The starting design is a 93-residue minibinder with this sequence: MSRETLKRFALAFLRALIYEFSPSGGPSEEEDEALEKIVEFLIDITETSDIDEDSFIKIARKEIDENVPDLADNPYAVDIVKTIYAAMELSRR

Its target is a DinB-like domain-containing protein from unclassified Chloroflexota, possibly a single domain of it: MPNPLVQALIAHFDSVFEGPNGDYPAVLEALSGISVTQALWKPLPKQNSIWQIVEHLIASKEWQIDMLKQGQAASPVWTDHSGDEIEWQAALGQLRDAHHRLKLALAQVSEDELLTIPVAEWNRTLLELILSSGPAHEAHHAGQIDYLKGLQAK

Computed backbone of the complex, before any changes:
Amino acid sequence: MPNPLVQALIAHFDSVFEGPNGDYPAVLEALSGISVTQALWKPLPKQNSIWQIVEHLIASKEWQIDMLKQGQAASPVWTDHSGDEIEWQAALGQLRDAHHRLKLALAQVSEDELLTIPVAEWNRTLLELILSSGPAHEAHHAGQIDYLKGLQAK
Amino acid sequence: MSRETLKRFALAFLRALIYEFSPSGGPSEEEDEALEKIVEFLIDITETSDIDEDSFIKIARKEIDENVPDLADNPYAVDIVKTIYAAMELSRR
């Protein structure tokens, strides 16, 4: 039987990523209907596109997976991206796959493991670290995606 | 599960939100103290009454808005409070 706290945690991760939650756009809700042209658009030359945000979210989910499995991970980086509609749909598929693998990793941890401090210098529990880099960070970026989509809707 | 584990679980959600949305990058000592008091209060409510989710959200939202400036009026905080309520209710069972 899954631990009740871990069940609530996984449900929270899904609420932020898939929704619905009713209070803010979930990541997949913000991404709905976005074409490759919209995904590549940058409001200013040095601002991130929606596609760059998606790739950053993939990297963040991989970071969380590594932290859950190993207690350490390389920091996610921002990368530039370009391509056609097929490559854009592949990136969205990678995002969904990373989320699925993240949930599998969450299902394998105990309450006790979540309350450990994997990096002494940071003095934060594993739970705090994955919540910061995961759902809180994703909610923030979903708002950015939704804003960028809105700037292009007309 | 223990009250201490439940408290640490709830605090982790609220602290993570401050880290993401606060311009200072994390809770101040005063904010941490306020969060701990809020979570203790919310646990007491769930342990001493059959509060429903809507009532719990209203109480928690009010306490956060009044005592934790970095989280005041943050719509993501409502989803976190729902998750905390679910965890506290599951802990009772």

Every structure and outcome here is computed, and none comes from an experiment. Residues belong to the binder unless marked as the target's.

Two binder helices form the interface. On helix 1, F9, A12, F13 and A16 cover a hydrophobic patch around target L5, L9, L127 and L131, while R15 forms a salt bridge with target E128. On helix 4, Y76, D79 and T83 all hydrogen-bond to target H12, and K82 pairs with target D23. Each candidate is built from the working design, the best so far, and compared with it.

With F9Y, A16V and E20R in helix 1, the binder is predicted to underperform the starting design. Y9 gains a hydrogen bond to the backbone of target E111, and V16 reaches target E128, but R20 loses glutamate's hydrogen bond to target H140. F21 leaves that histidine too. The losses may outweigh the gains, though no single mutation can be blamed.

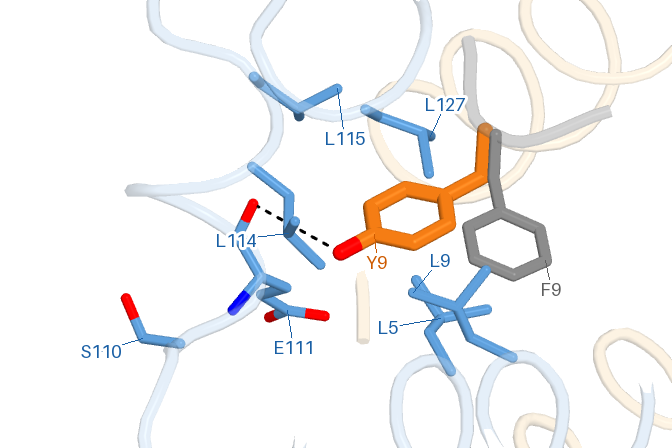
F9Y beside target L5, E111, L115 and L127, with the old side chain gray, the new one orange and target residues blue. The close-ups each come from a single predicted structure, whose polar contacts are dashed; some don't hold up in repeat predictions, and the text doesn't count them.

There is reason to expect that E20T, V78Y and A87R make binding much weaker. The candidate cannot be placed reliably, so its contacts are unknown. A87 originally just grazes target L5 and A8, where a long, charged arginine may fit poorly.

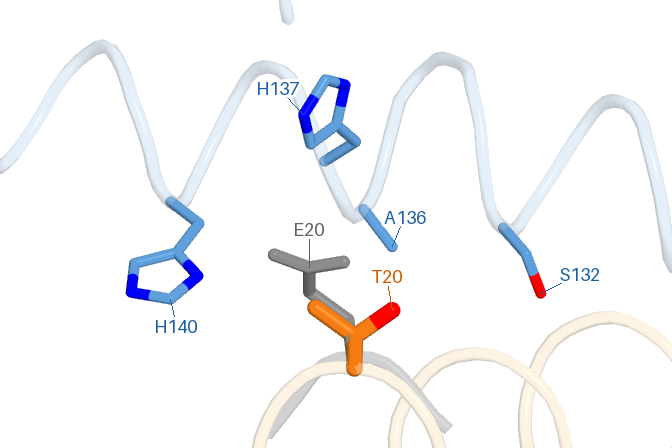
E20T, laid onto the earlier design's pose, near target A136, H137 and H140.

What F13D, D79F and A87G do to predicted binding is weaken it greatly. D13 hydrogen-bonds to target H12 but loses target L9, bringing charge to a greasy patch. F79 makes the opposite trade, putting a nonpolar ring in place of hydrogen bonds to target H12, S15 and Y24. G87 makes no lasting contact, and the R15 salt bridge disappears.

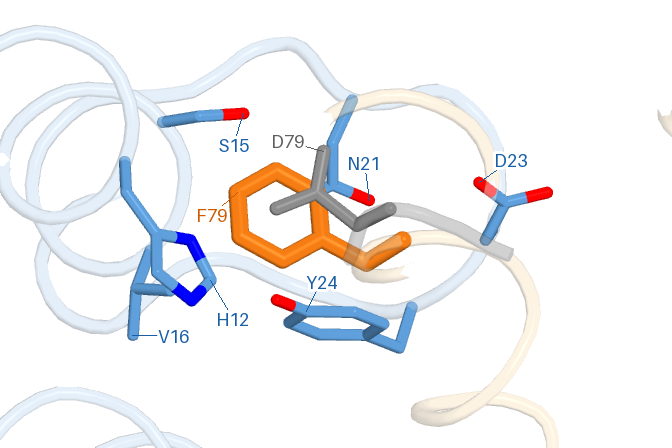
D79F among target H12, S15, V16, N21 and Y24.

Predicted affinity with A12P, Y19N and E20S is compromised. P12 keeps alanine's contacts, but proline may strain helix 1. N19 scarcely reaches target R124, against which the tyrosine rested, and S20 bonds to the backbone of target A136 while losing target H137 and H140.

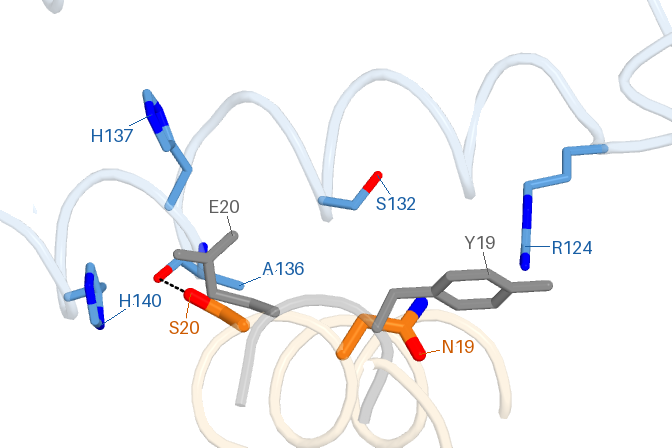
E20S and Y19N near target R124, A136 and H140.

With A16V alone, the binder outperforms the working design in the prediction. This helix 1 position keeps target L131 and trades target S132 for target E128, so valine's extra methyl groups plausibly fill the space better. E20 loses its hydrogen bond to target H140, suggesting that bond is dispensable. A16V is carried forward, and its earlier setback probably came from its companions.

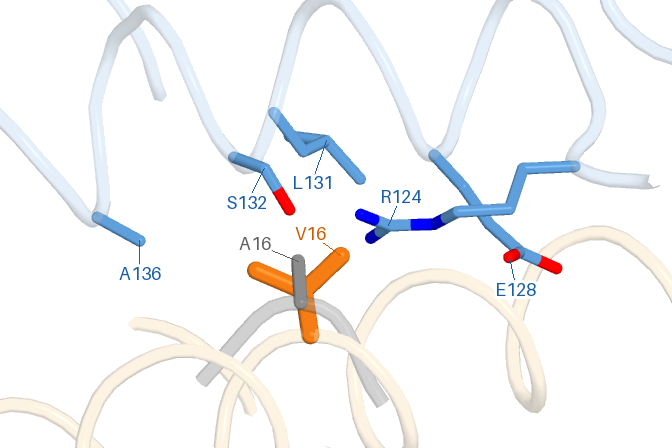
A16V beside target E128, L131 and S132.

F21W is expected to make binding neither stronger nor weaker. Where phenylalanine only brushes target A136, tryptophan hydrogen-bonds to its backbone and lies against target A139 and H140. The added contacts bring no evident gain, and F21 stays.

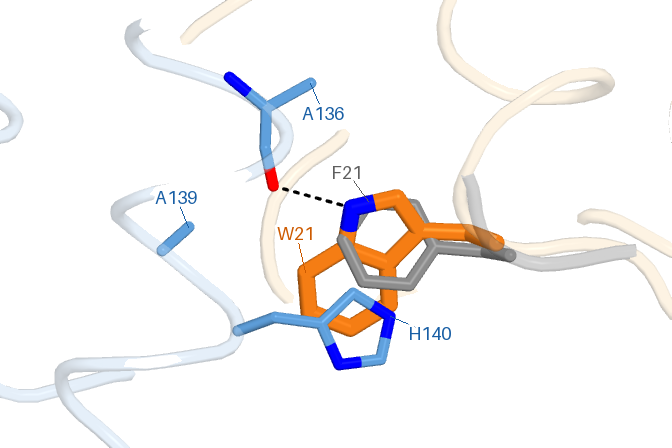
F21W near target A136, A139 and H140.

Together, E29A, V39A and D79S strengthen modelled binding. The two helix 2 positions have no stable target contact before or after. On helix 4, S79 keeps the hydrogen bond to target Y24 but releases target H12 and S15. Nearby K82 gains a salt bridge to target D23 and a bond to the backbone of target N21. Removing a negative charge near target D23 may help, although the alanines could also contribute. All three are kept.

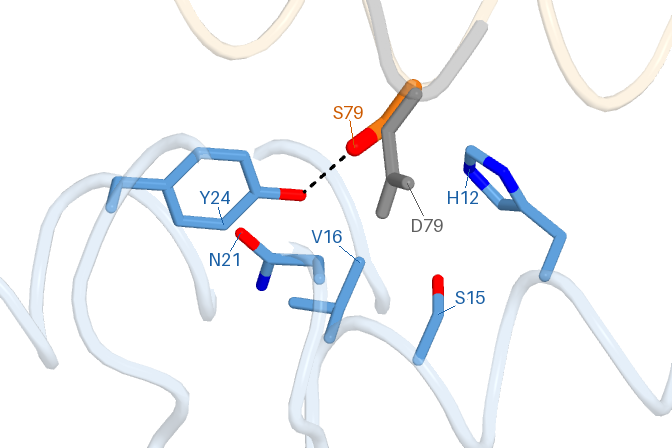
D79S with target H12, S15, N21 and Y24.

For F21W on this new working design, predicted affinity is essentially unaltered. Tryptophan again bonds to target A136 and reaches target A139 and H140, suggesting that this edge offers little reward. It is not adopted.

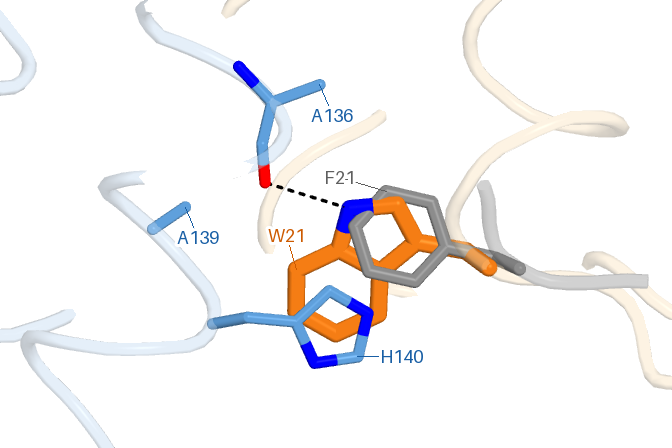
F21W alongside target A136, A139 and H140.

With T48E in place, the binder is predicted to roughly match the working design. Neither side chain at this helix 2 position holds a contact with the target, so the tie is unsurprising, and T48 remains.

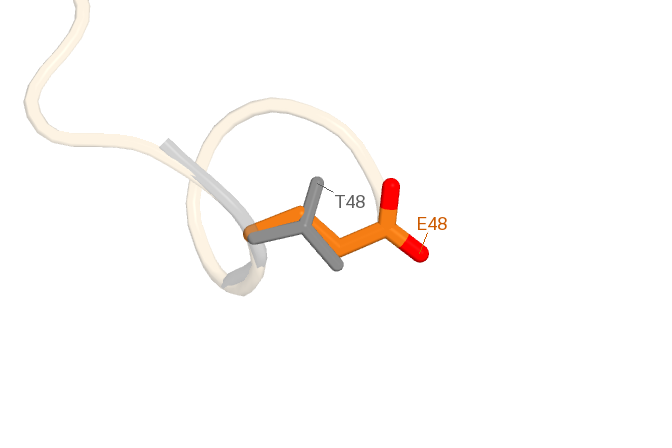
T48E, with no target residue close enough to draw.

There is reason to expect stronger binding from T5K, A86L and S91V. Threonine merely rests against target E111, whereas lysine forms salt bridges with both target E111 and D112. On helix 4, L86 and V91 turn glancing contacts into packing against target A8 and P4, respectively. Charge pairing and added hydrophobic surface could both contribute, and all three mutations join the working design.

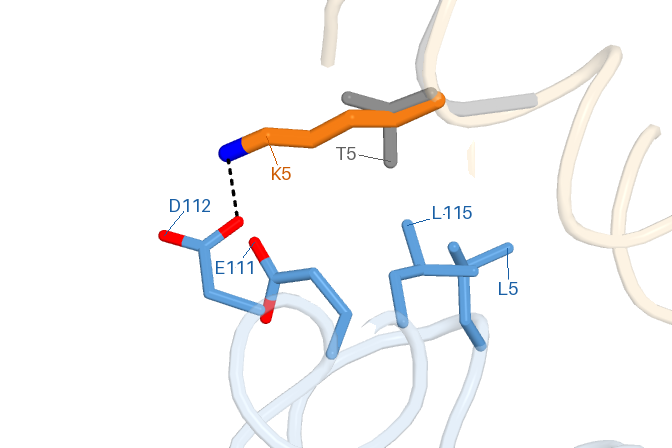
T5K near target E111, D112 and L115.

The computed effect of R8Y, E20P and V91D is to weaken binding sharply. Y8 still touches target L115 but lacks arginine's hydrogen bond to its backbone. P20 gives up glutamate's bond to target S132 and may distort helix 1, where Y19 also loses target R124. D91 sets a charge against nonpolar target P4.

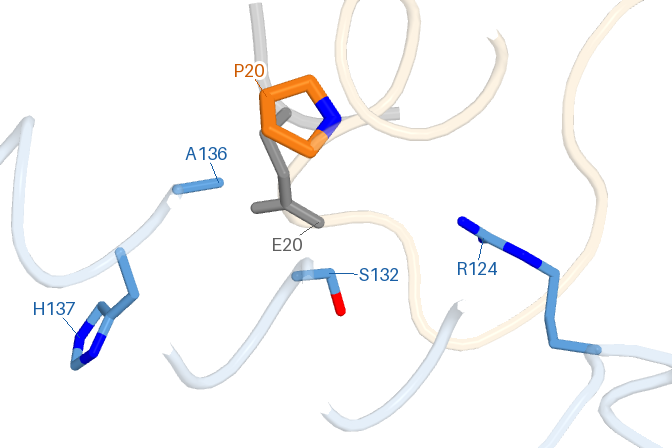
E20P near target R124, S132 and A136.

Modelled affinity is reduced with R15H, Y19Q and V91W. Hydrogen bonds replace both the salt bridge to target E128 and the aromatic packing against target R124, perhaps a poor exchange. W91, despite its size, makes less contact with target P4 than valine does.

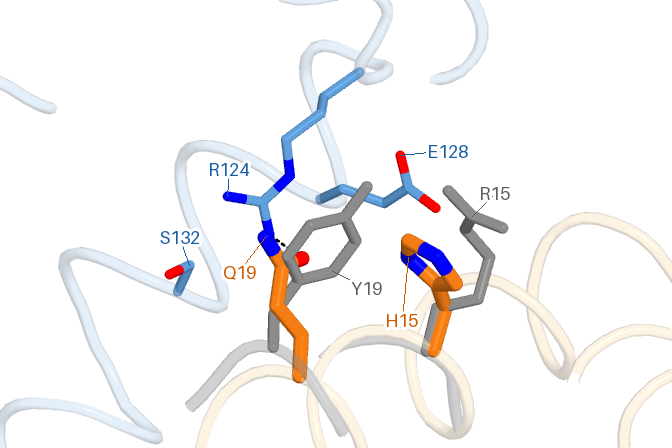
Y19Q and R15H with target R124 and E128.

Carrying F13Y, R15T and L90E, the binder is predicted to fall far below the working design. Y13 retains phenylalanine's neighbours, though its hydroxyl may be costly to bury. T15 is short and uncharged, so the salt bridge to target E128 goes. E90 loses target Q7 and puts a carboxylate beside target P4.

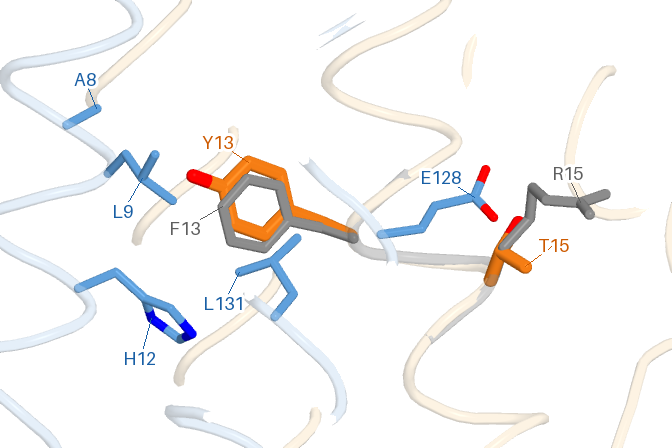
F13Y and R15T among target L9, H12, E128 and L131.

L6V is expected to make binding no stronger or weaker. This helix 1 leucine only skims target L5, so there seems little to lose when the shorter valine falls out of reach. L6 is retained.

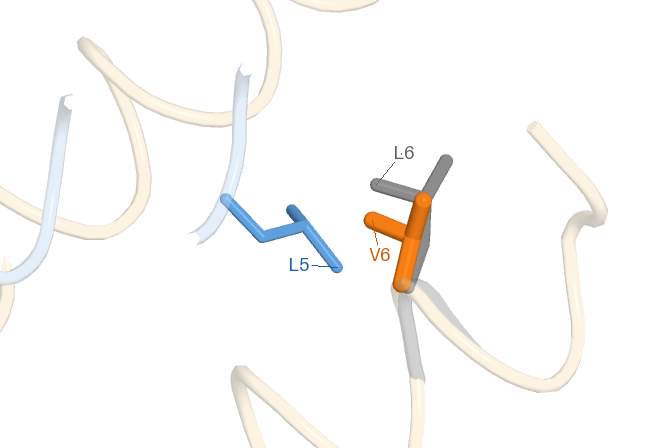
L6V beside target L5.

K5N, F13N and S79Y weaken predicted binding severely. N5 exchanges lysine's salt bridges for a hydrogen bond to target E111 and contact with target L115. N13 withdraws from target L9 and H12 and hardly meets target L131, probably leaving a gap. Y79 spreads over more surface and bonds to target N21, but the combination still loses.

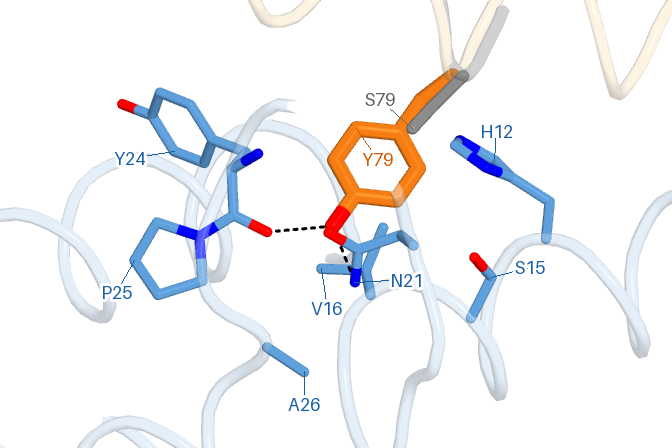
S79Y among target H12, S15, V16, N21 and Y24.

Predicted affinity with R15K, V16I and A87I is heavily compromised. K15 keeps the positive charge yet loses the salt bridge to target E128. I16 adds target S132, and I87 settles against target L5 and A8. Their bulk may shift the helices, since R8 and E20 lose their hydrogen bonds to target L115 and S132.

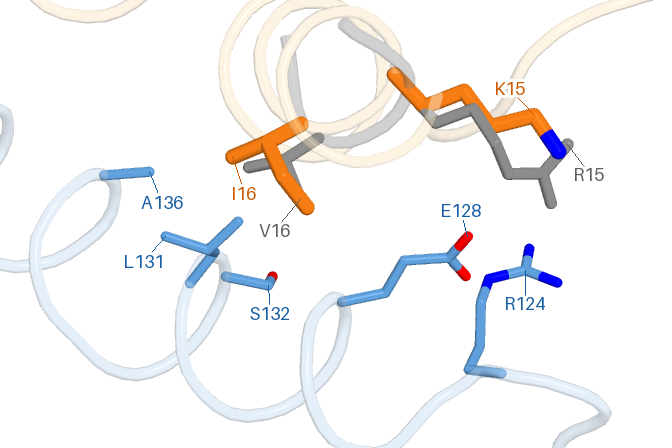
V16I and R15K near target E128, L131 and S132.

The best design overall carries T5K, A16V, E29A, V39A, D79S, A86L and S91V. It is predicted to bind far better than the start, with a confidently modelled interface: MSREKLKRFALAFLRVLIYEFSPSGGPSAEEDEALEKIAEFLIDITETSDIDEDSFIKIARKEIDENVPDLADNPYAVSIVKTIYLAMELVRR

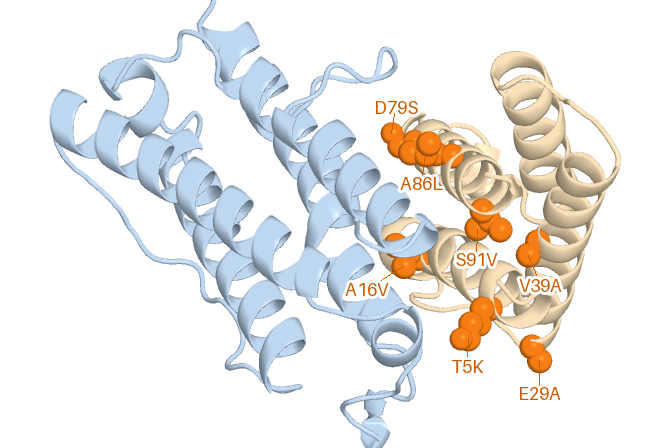
The final complex, target pale blue and binder pale orange, with side chains that differ from the start as orange spheres.

Against this target, the predictions favor a hydrophobic centre on helix 1, with F9, F13 and a modestly sized V16 covering the target's leucines. Around it they favor long, basic side chains: K5 for target E111 and D112, R8 for the backbone of target L115, and R15 for target E128. On helix 4, the favored design has a small, neutral S79 at target Y24, K82 at target D23, and aliphatic residues at 86, 90 and 91 along the target's first helix. Y76 and T83 hold target H12, though neither is tested by mutation.

The predictions disfavor combinations that replace F13, R15, E20 or A87, put proline in helix 1, place an aromatic ring at 79, or bring acids against target P4. Those mutations always arrive in groups, so their individual costs remain uncertain. Extra contacts alone, as F21W shows, need not improve predicted binding.